The target is a deazaflavin-dependent nitroreductase from Actinomycetes. Its binding site spans the N-terminal helix, a methionine-rich loop, the edge of a strand and neighbouring loops and helices. All structures and binding outcomes described here come from computation, not measurement.

Target sequence: MTTEQRNALNQQVIDQFREQGGTGPIGEMMHADRMVLLTHTGARTGTRRTTPMGFWRLDGDRVCVVASNMGAVHAPDWYHNVVAHPEVTVELGAERYAATAVPVTGAERDRLWAELLTAAPFFADHEKQAGRTIPLVELRRRP

The starting design, a 77-residue minibinder, is the first template: MTPLEEIEELARRLYERASDYLRKKYADEGWDAKPKLELSFSSGSPSYLVELRDSDGNRKADEISEDELEEYIEKFQ

Folding the sequences together gives this model.
């Protein structure tokens, strides 16, 4: 898949997510209920970009995203962007809110990672493939 | 065709071509693999889901990248 094809796909998914209020099926193979839209600022370019991605509610209701990049050696671009510019916008269901992207570290990360693996055990395989600790990022709502 | 229709058509073709590879890959670990016709955005890009069941009825899922499926297609054609 070329960059142009991926961008066009992501835009169609974003448009349908918003039209449906962040719930229900997108096409035959995707589900808006299982994703957020993350709007983040390019680390080098400063341009804003909206990326659809899967999310998990951990430790009750902490909304988290996983920078696994499918077990690749390098983290995804959105992760580098939120490290450089942690002020993000989150669209989750029908809500749109300002958030701070906070990488979870240390023992707290390990505890949340263990909880994540009960719901999504394939992330353990991704961590092995990557040969690195996969970042777990909390999207903290800003008042 | 829309971009969504294009990726869904590609996904169906990749699952069909990779089905023998997927069965063999997971059978060596004791899993009966069934491709799940679903796409995920776990890292901001589409990924392919596989449902796994063992002989005791335990279940788990795996995600497979497009690159991994293409590697199979290259090696076993």
């Amino acid at each position: 898949m070329t960059t142009e094809q991926r961008n066009a796909l992501n835009q169609q998914v974003i448009d349908q997510f918003r039209e449906q209020g962040g719930t229900g099926p997108i096409g035959e193979m995707m589900h808006a209920d299982r994703m957020v839209l993350l709007t983040h600022t390019g680390a080098r370019t400063g341009t804003r970009r909206t990326t659809p991605m899967g999310f998990w509610r951990l430790d009750g209701d902490r909304v988290c995203v996983v920078a696994s990049n499918m077990g690749a050696v390098h983290a995804p671009d959105w992760y580098h962007n939120v490290v450089a510019h942690p002020e993000v916008t989150v669209e989750l269901g029908a809500e749109r809110y300002a958030a701070t992207a906070v990488p979870v570290t240390g023992a707290e990360r390990d505890r949340l990672w263990a909880e994540l693996l009960t719901a999504a055990p394939f992330f353990a395989d991704h961590e092995k493939q990557a040969g690195r600790t996969i970042p777990l990022v909390e999207l903290r709502r800003r008042p | 065709m829309t971009p969504l229709e294009e990726i869904e058509e590609l996904a169906r073709r990749l699952y069909e071509r990779a089905s023998d590879y997927l069965r063999k890959k997971y059978a060596d670990e004791g899993w009966d693999a069934k491709p799940k016709l679903e796409l995920s955005f776990s890292s901001g890009s589409p990924s392919y889901l596989v449902e796994l069941r063992d002989s005791d009825g335990n279940r788990k899922a795996d995600e497979i990248s497009e690159d991994e499926l293409e590697e199979y297609i290259e090696k076993f054609q």

Each round makes one or more substitutions in the template, the best design so far.

In the first round, E63L, compared with the template, is predicted to preserve affinity. The binder's E63, on strand 4, rests against target M70 and F122, while leucine keeps only F122. The charge appears dispensable beside these nonpolar residues, but removing it brings no advantage, so E63 stays.

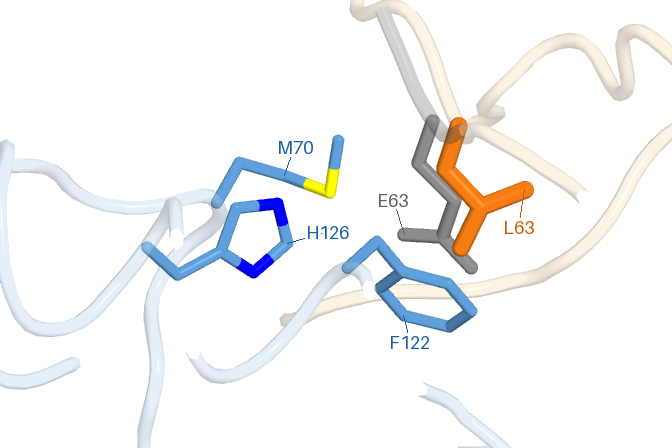
E63L with target M70, F122 and H126, showing the old side chain in gray, the new one in orange and target residues in blue. Dashes in these pictures mark polar contacts in a single prediction; a bond that most other predictions lack is treated as absent in the text.

For F41Y with S43D, the predicted affinity is improved. On binder strand 2, F41 lies against target L9, V13, M30 and P52 and pairs its backbone with G54. Tyrosine gives up L9, keeps the rest, reaches M53 and adds a hydrogen bond to N10.

In the adjoining binder loop, S43 hydrogen-bonds to the backbone of target N69 and M70. Aspartate instead bonds to S68, W78 and the N69 backbone, and binder G44 now pairs with target P52. Both new side chains plausibly satisfy polar groups, though their contributions cannot be separated. This variant becomes the template.

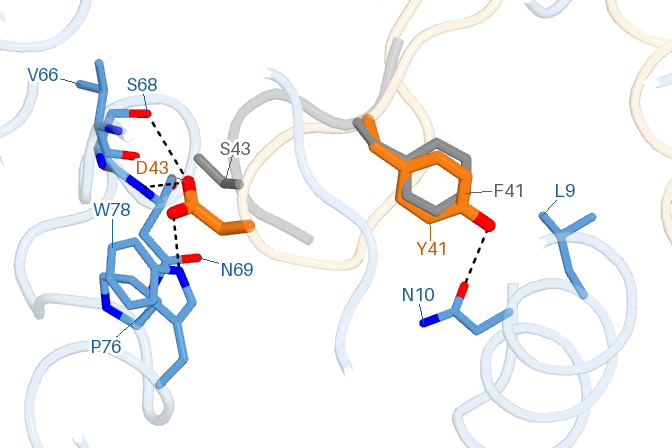
F41Y and S43D with target residues including N10, S68, N69 and W78.

Given L39Y and G44L, the binder will likely bind far worse. In the template, L39 on strand 2 pairs with the backbone of target M29 and contacts M29 and M30, while G44 makes backbone hydrogen bonds to target N10 and P52. The variant has no reliable modelled placement. Either larger side chain could crowd these close approaches, and neither is kept.

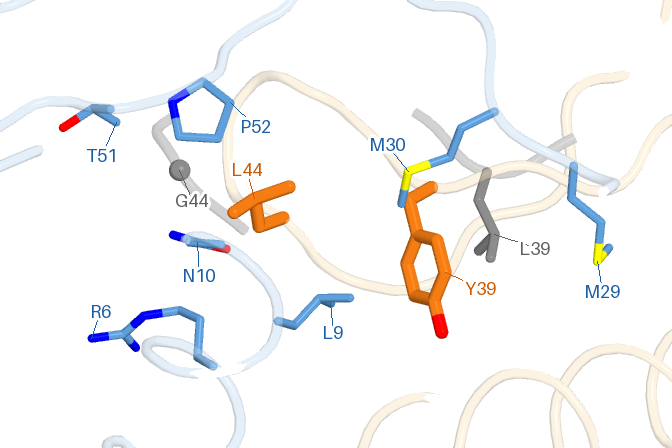
G44L and L39Y, laid onto the earlier design's pose, with target N10, M29, M30 and P52.

The next round examines E8V, D43G and L49K, and the prediction is a large loss relative to the template. Binder E8, in helix 1, hydrogen-bonds to the backbone of target E28 and M29, which a valine side chain cannot do. Glycine removes the D43 carboxylate, and lysine puts a charge where binder L49 meets target F122. The complex cannot be modelled with confidence, so the cause is uncertain and the template stands.

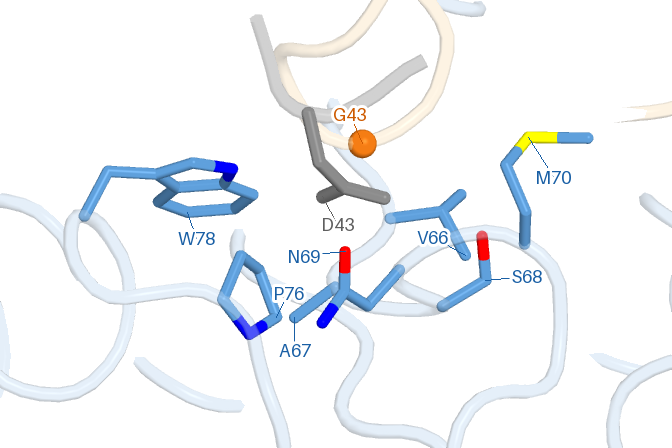
D43G with target S68, N69, P76 and W78.

G44S with K60H, compared with the template, is predicted to reduce affinity. Serine only grazes target N10, P52 and their neighbours, without glycine's backbone bonds. On binder strand 4, histidine loses the contact lysine makes with target P121. Both are discarded. The loop may need glycine's small size or flexibility, although position 44 is never changed alone.

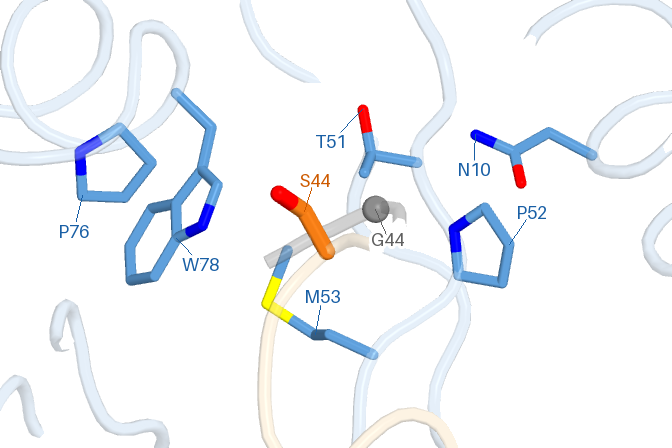
G44S with target N10, P52, M53 and W78.

With L37E, the computed affinity is improved. This binder loop position hardly meets the target: leucine brushes M29, and glutamate brushes E28 and M29. Elsewhere, binder P46, S65 and E66 gain contacts with target M30, M70 and M1, respectively. The local contacts do not explain the gain, which may be indirect. E37 joins the template.

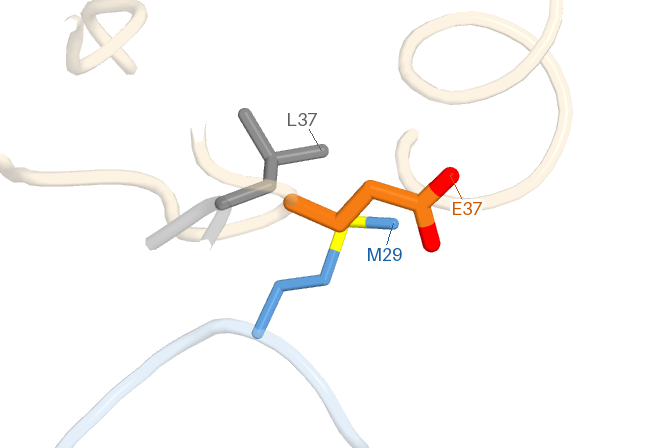
L37E with target M29.

If the binder is given L39I, it will likely bind far worse. Isoleucine keeps leucine's backbone pairing with target M29 and its contacts with M29 and M30, while the binder's P46 loses target M30 and its E66 loses the bond to M1. Branching closer to the backbone might shift the fit, but the contacts at position 39 show no cause. Leucine stays.

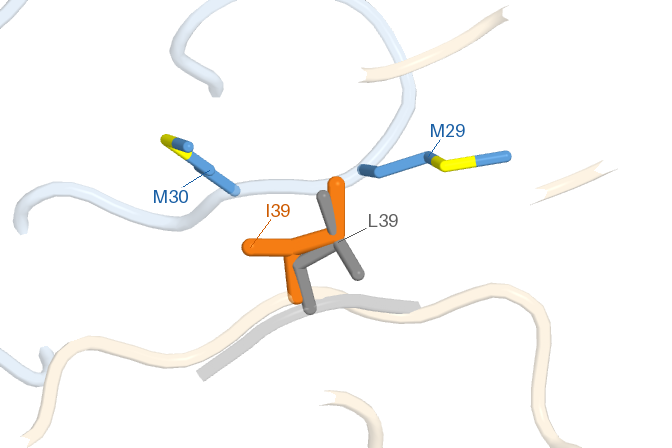
L39I with target M29 and M30.

For the I7V variant, the modelled result is a loss of binding relative to the template. Both side chains reach from binder helix 1 to target M1 and L9. Valine is one carbon smaller and probably fills this nonpolar space less completely, so I7 is retained.

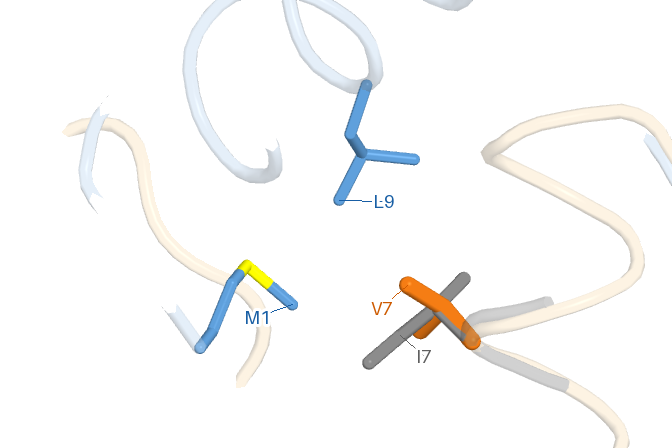
I7V with target M1 and L9.

Together, Y41V, S45L and S65F are predicted to reduce affinity sharply. Binder V41 still pairs with target G54, but lacks tyrosine's hydrogen bond to N10 and its reach to V13 and M35. On strand 3, L45 gains contact with target R6 and M70, yet the binder's F65 only skims M70, which serine contacts, and its S47 loses M70 too. Removing the aromatic ring is a plausible cause, though not an isolated one. The template is unchanged.

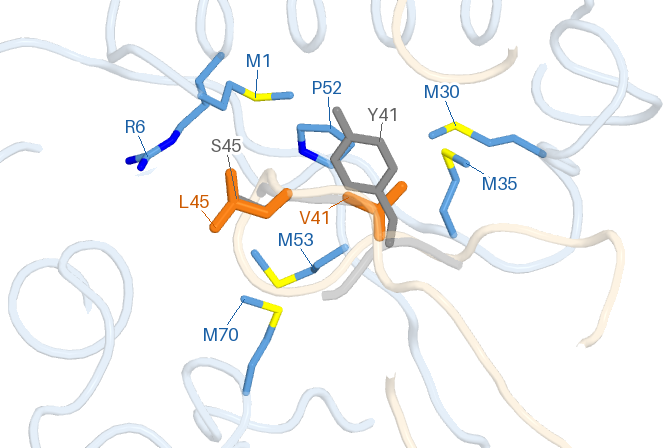
Y41V and S45L with target R6, M30, M35, P52 and M70.

With A61F, the predicted affinity is compromised. On binder strand 4, alanine is only marginally near target F122, and the much larger phenylalanine merely grazes P121 and F122. The binder also loses its P46 contact with target M30 and its E66 bond to M1. The ring seems to add bulk without finding a surface to cover, and A61 stays.

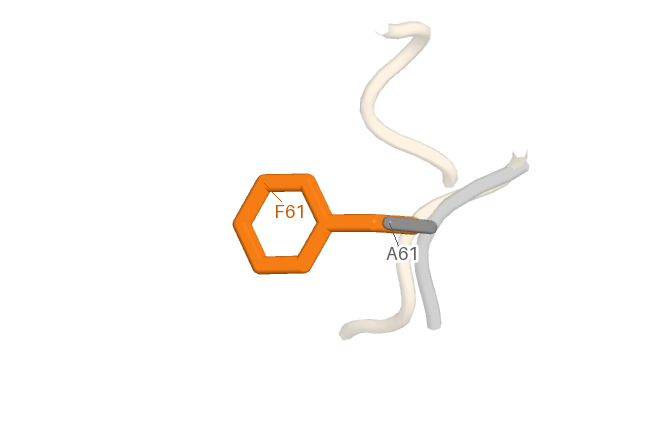
A61F, with no target residue close enough to be drawn.

Given Y48F, the binder will likely bind much as before. Neither residue at this strand 3 position contacts the target consistently. Binder P46 again loses target M30, suggesting that this contact alone matters little. The template keeps Y48.

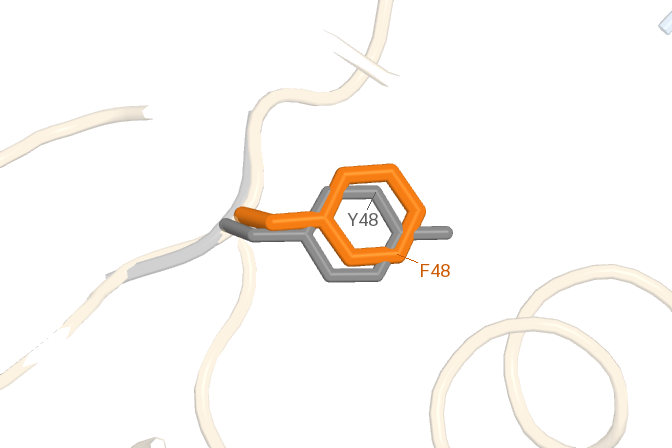
Y48F, with no target residue near enough to be shown.

The following round examines L4I, S47V and D67E, and the prediction is a large gain over the template. In binder helix 1, L4 contacts target L9, I26, G27 and M30. Isoleucine shifts to Q12 and V13, keeping M30 and the backbone bond to Q12. On strand 3, valine replaces serine against target M70, a nonpolar match for methionine. Position 67, in helix 2, has no lasting target contact before or after.

Binder Y41 also picks up target M53, while L39 and P46 lose target M30 and S65 loses M70. Better nonpolar fit at position 4 or 47 is a reasonable inference, but no substitution can be credited alone. All three enter the template.

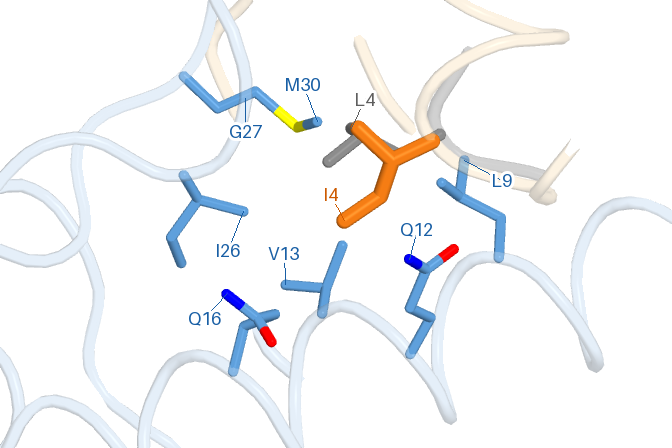
L4I with target L9, Q12, V13, I26 and M30.

L39I, compared with this new template, is predicted to reduce affinity. Isoleucine keeps target M29 and adds M30, but binder I7 loses target M1 and binder Y41 loses M35. A local gain can thus accompany a poorer fit overall. L39 remains.

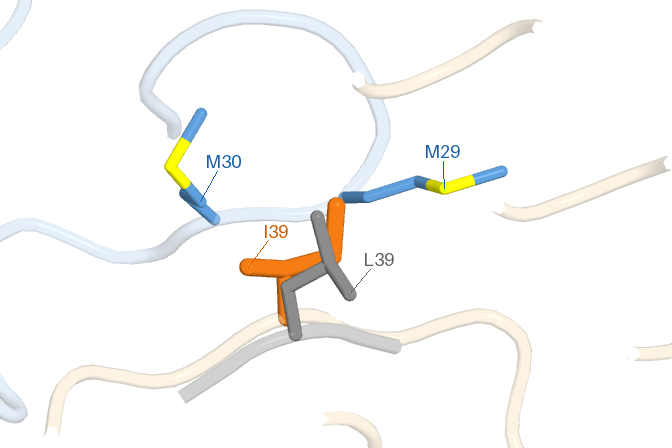
L39I in the updated template, with target M29 and M30.

For L39I with E63L, the computed affinity is compromised. Binder I39 again adds target M30, and L63 reaches target M70 as well as F122. Binder S45 gains a hydrogen bond to target R6, while P46 loses M1. The outcome resembles that of L39I alone, pointing to isoleucine as the likelier liability. Neither is kept.

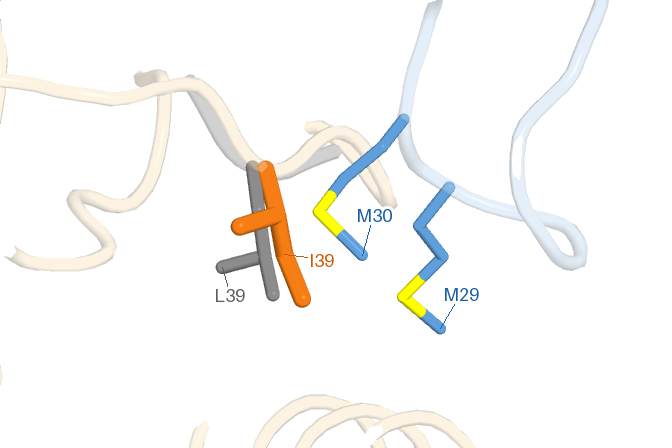
L39I, from the variant also carrying E63L, with target M29 and M30.

If the binder is given E63L alone, it will likely bind no differently. Leucine adds target M70 to the F122 contact that glutamate makes, with no evident benefit. This supports attributing the previous loss to L39I. The template keeps E63.

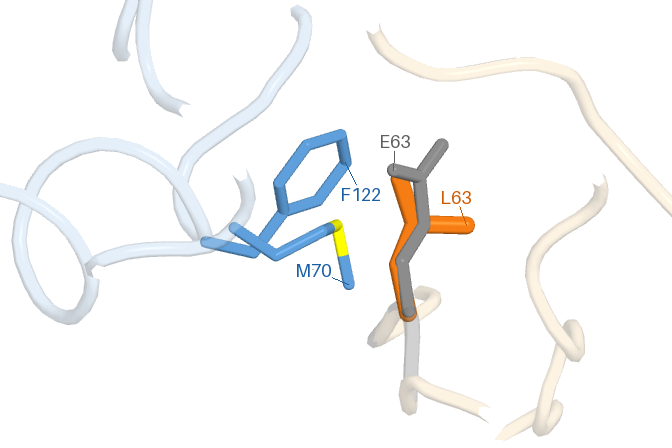
E63L with target M70 and F122.

For the E66I variant, the predicted result is a loss of binding relative to the template. Binder E66, in helix 2, lies against target M1 and hydrogen-bonds to its backbone. Isoleucine cannot make that bond and has no consistent target contact, which probably explains the decline. E66 stays.

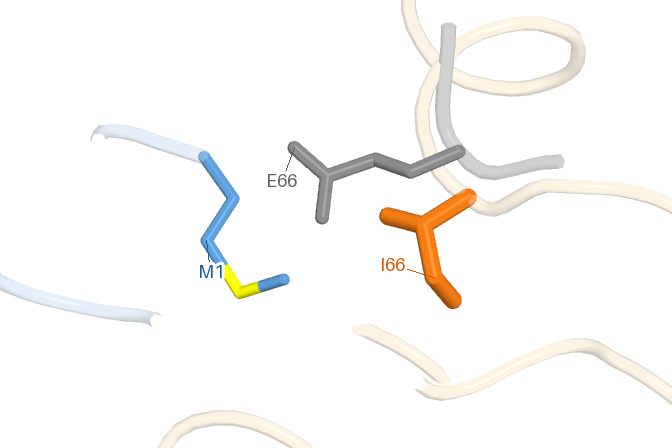
E66I with target M1.

The best design overall is the template from round 12, carrying L4I, L37E, F41Y, S43D, S47V and D67E. Its interface is modelled with confidence, and it is predicted to bind far better than the start.

Final sequence: MTPIEEIEELARRLYERASDYLRKKYADEGWDAKPKEELSYSDGSPVYLVELRDSDGNRKADEISEEELEEYIEKFQ

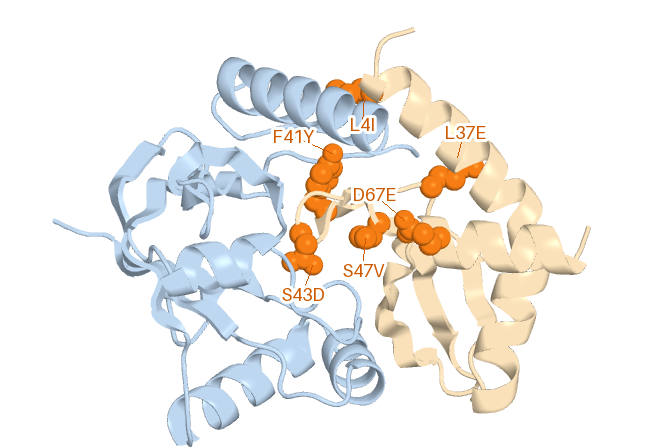
The final complex, with the target in pale blue, the binder in pale orange and side chains that differ from the start as orange spheres.

Against this target, the predictions favor a binder whose strand 2 pairs its backbone with target M29 and G54. That strand prefers leucine at 39, and a tyrosine at 41 that covers nonpolar surface while bonding to target N10. The favored loop has aspartate at 43, facing target N69 and W78, and glycine at 44. Isoleucines at binder positions 4 and 7 cover the target's N-terminal helix, and valine at 47 meets target M70. Support for positions 4, 41, 43, 44 and 47 comes only from combined substitutions.

Around this core, the favored design keeps glutamates at 8 and 66 for bonds to the target backbone, and R12 and E38 for salt bridges with target E28 and R34. Glutamate at 37 is preferred to leucine for unclear reasons, while E63L and Y48F are tolerated. The predictions argue against isoleucine at 39 or 66, valine at 7 and phenylalanine at 61 and, less certainly, against shrinking 41 or 43 or adding any side chain at 44.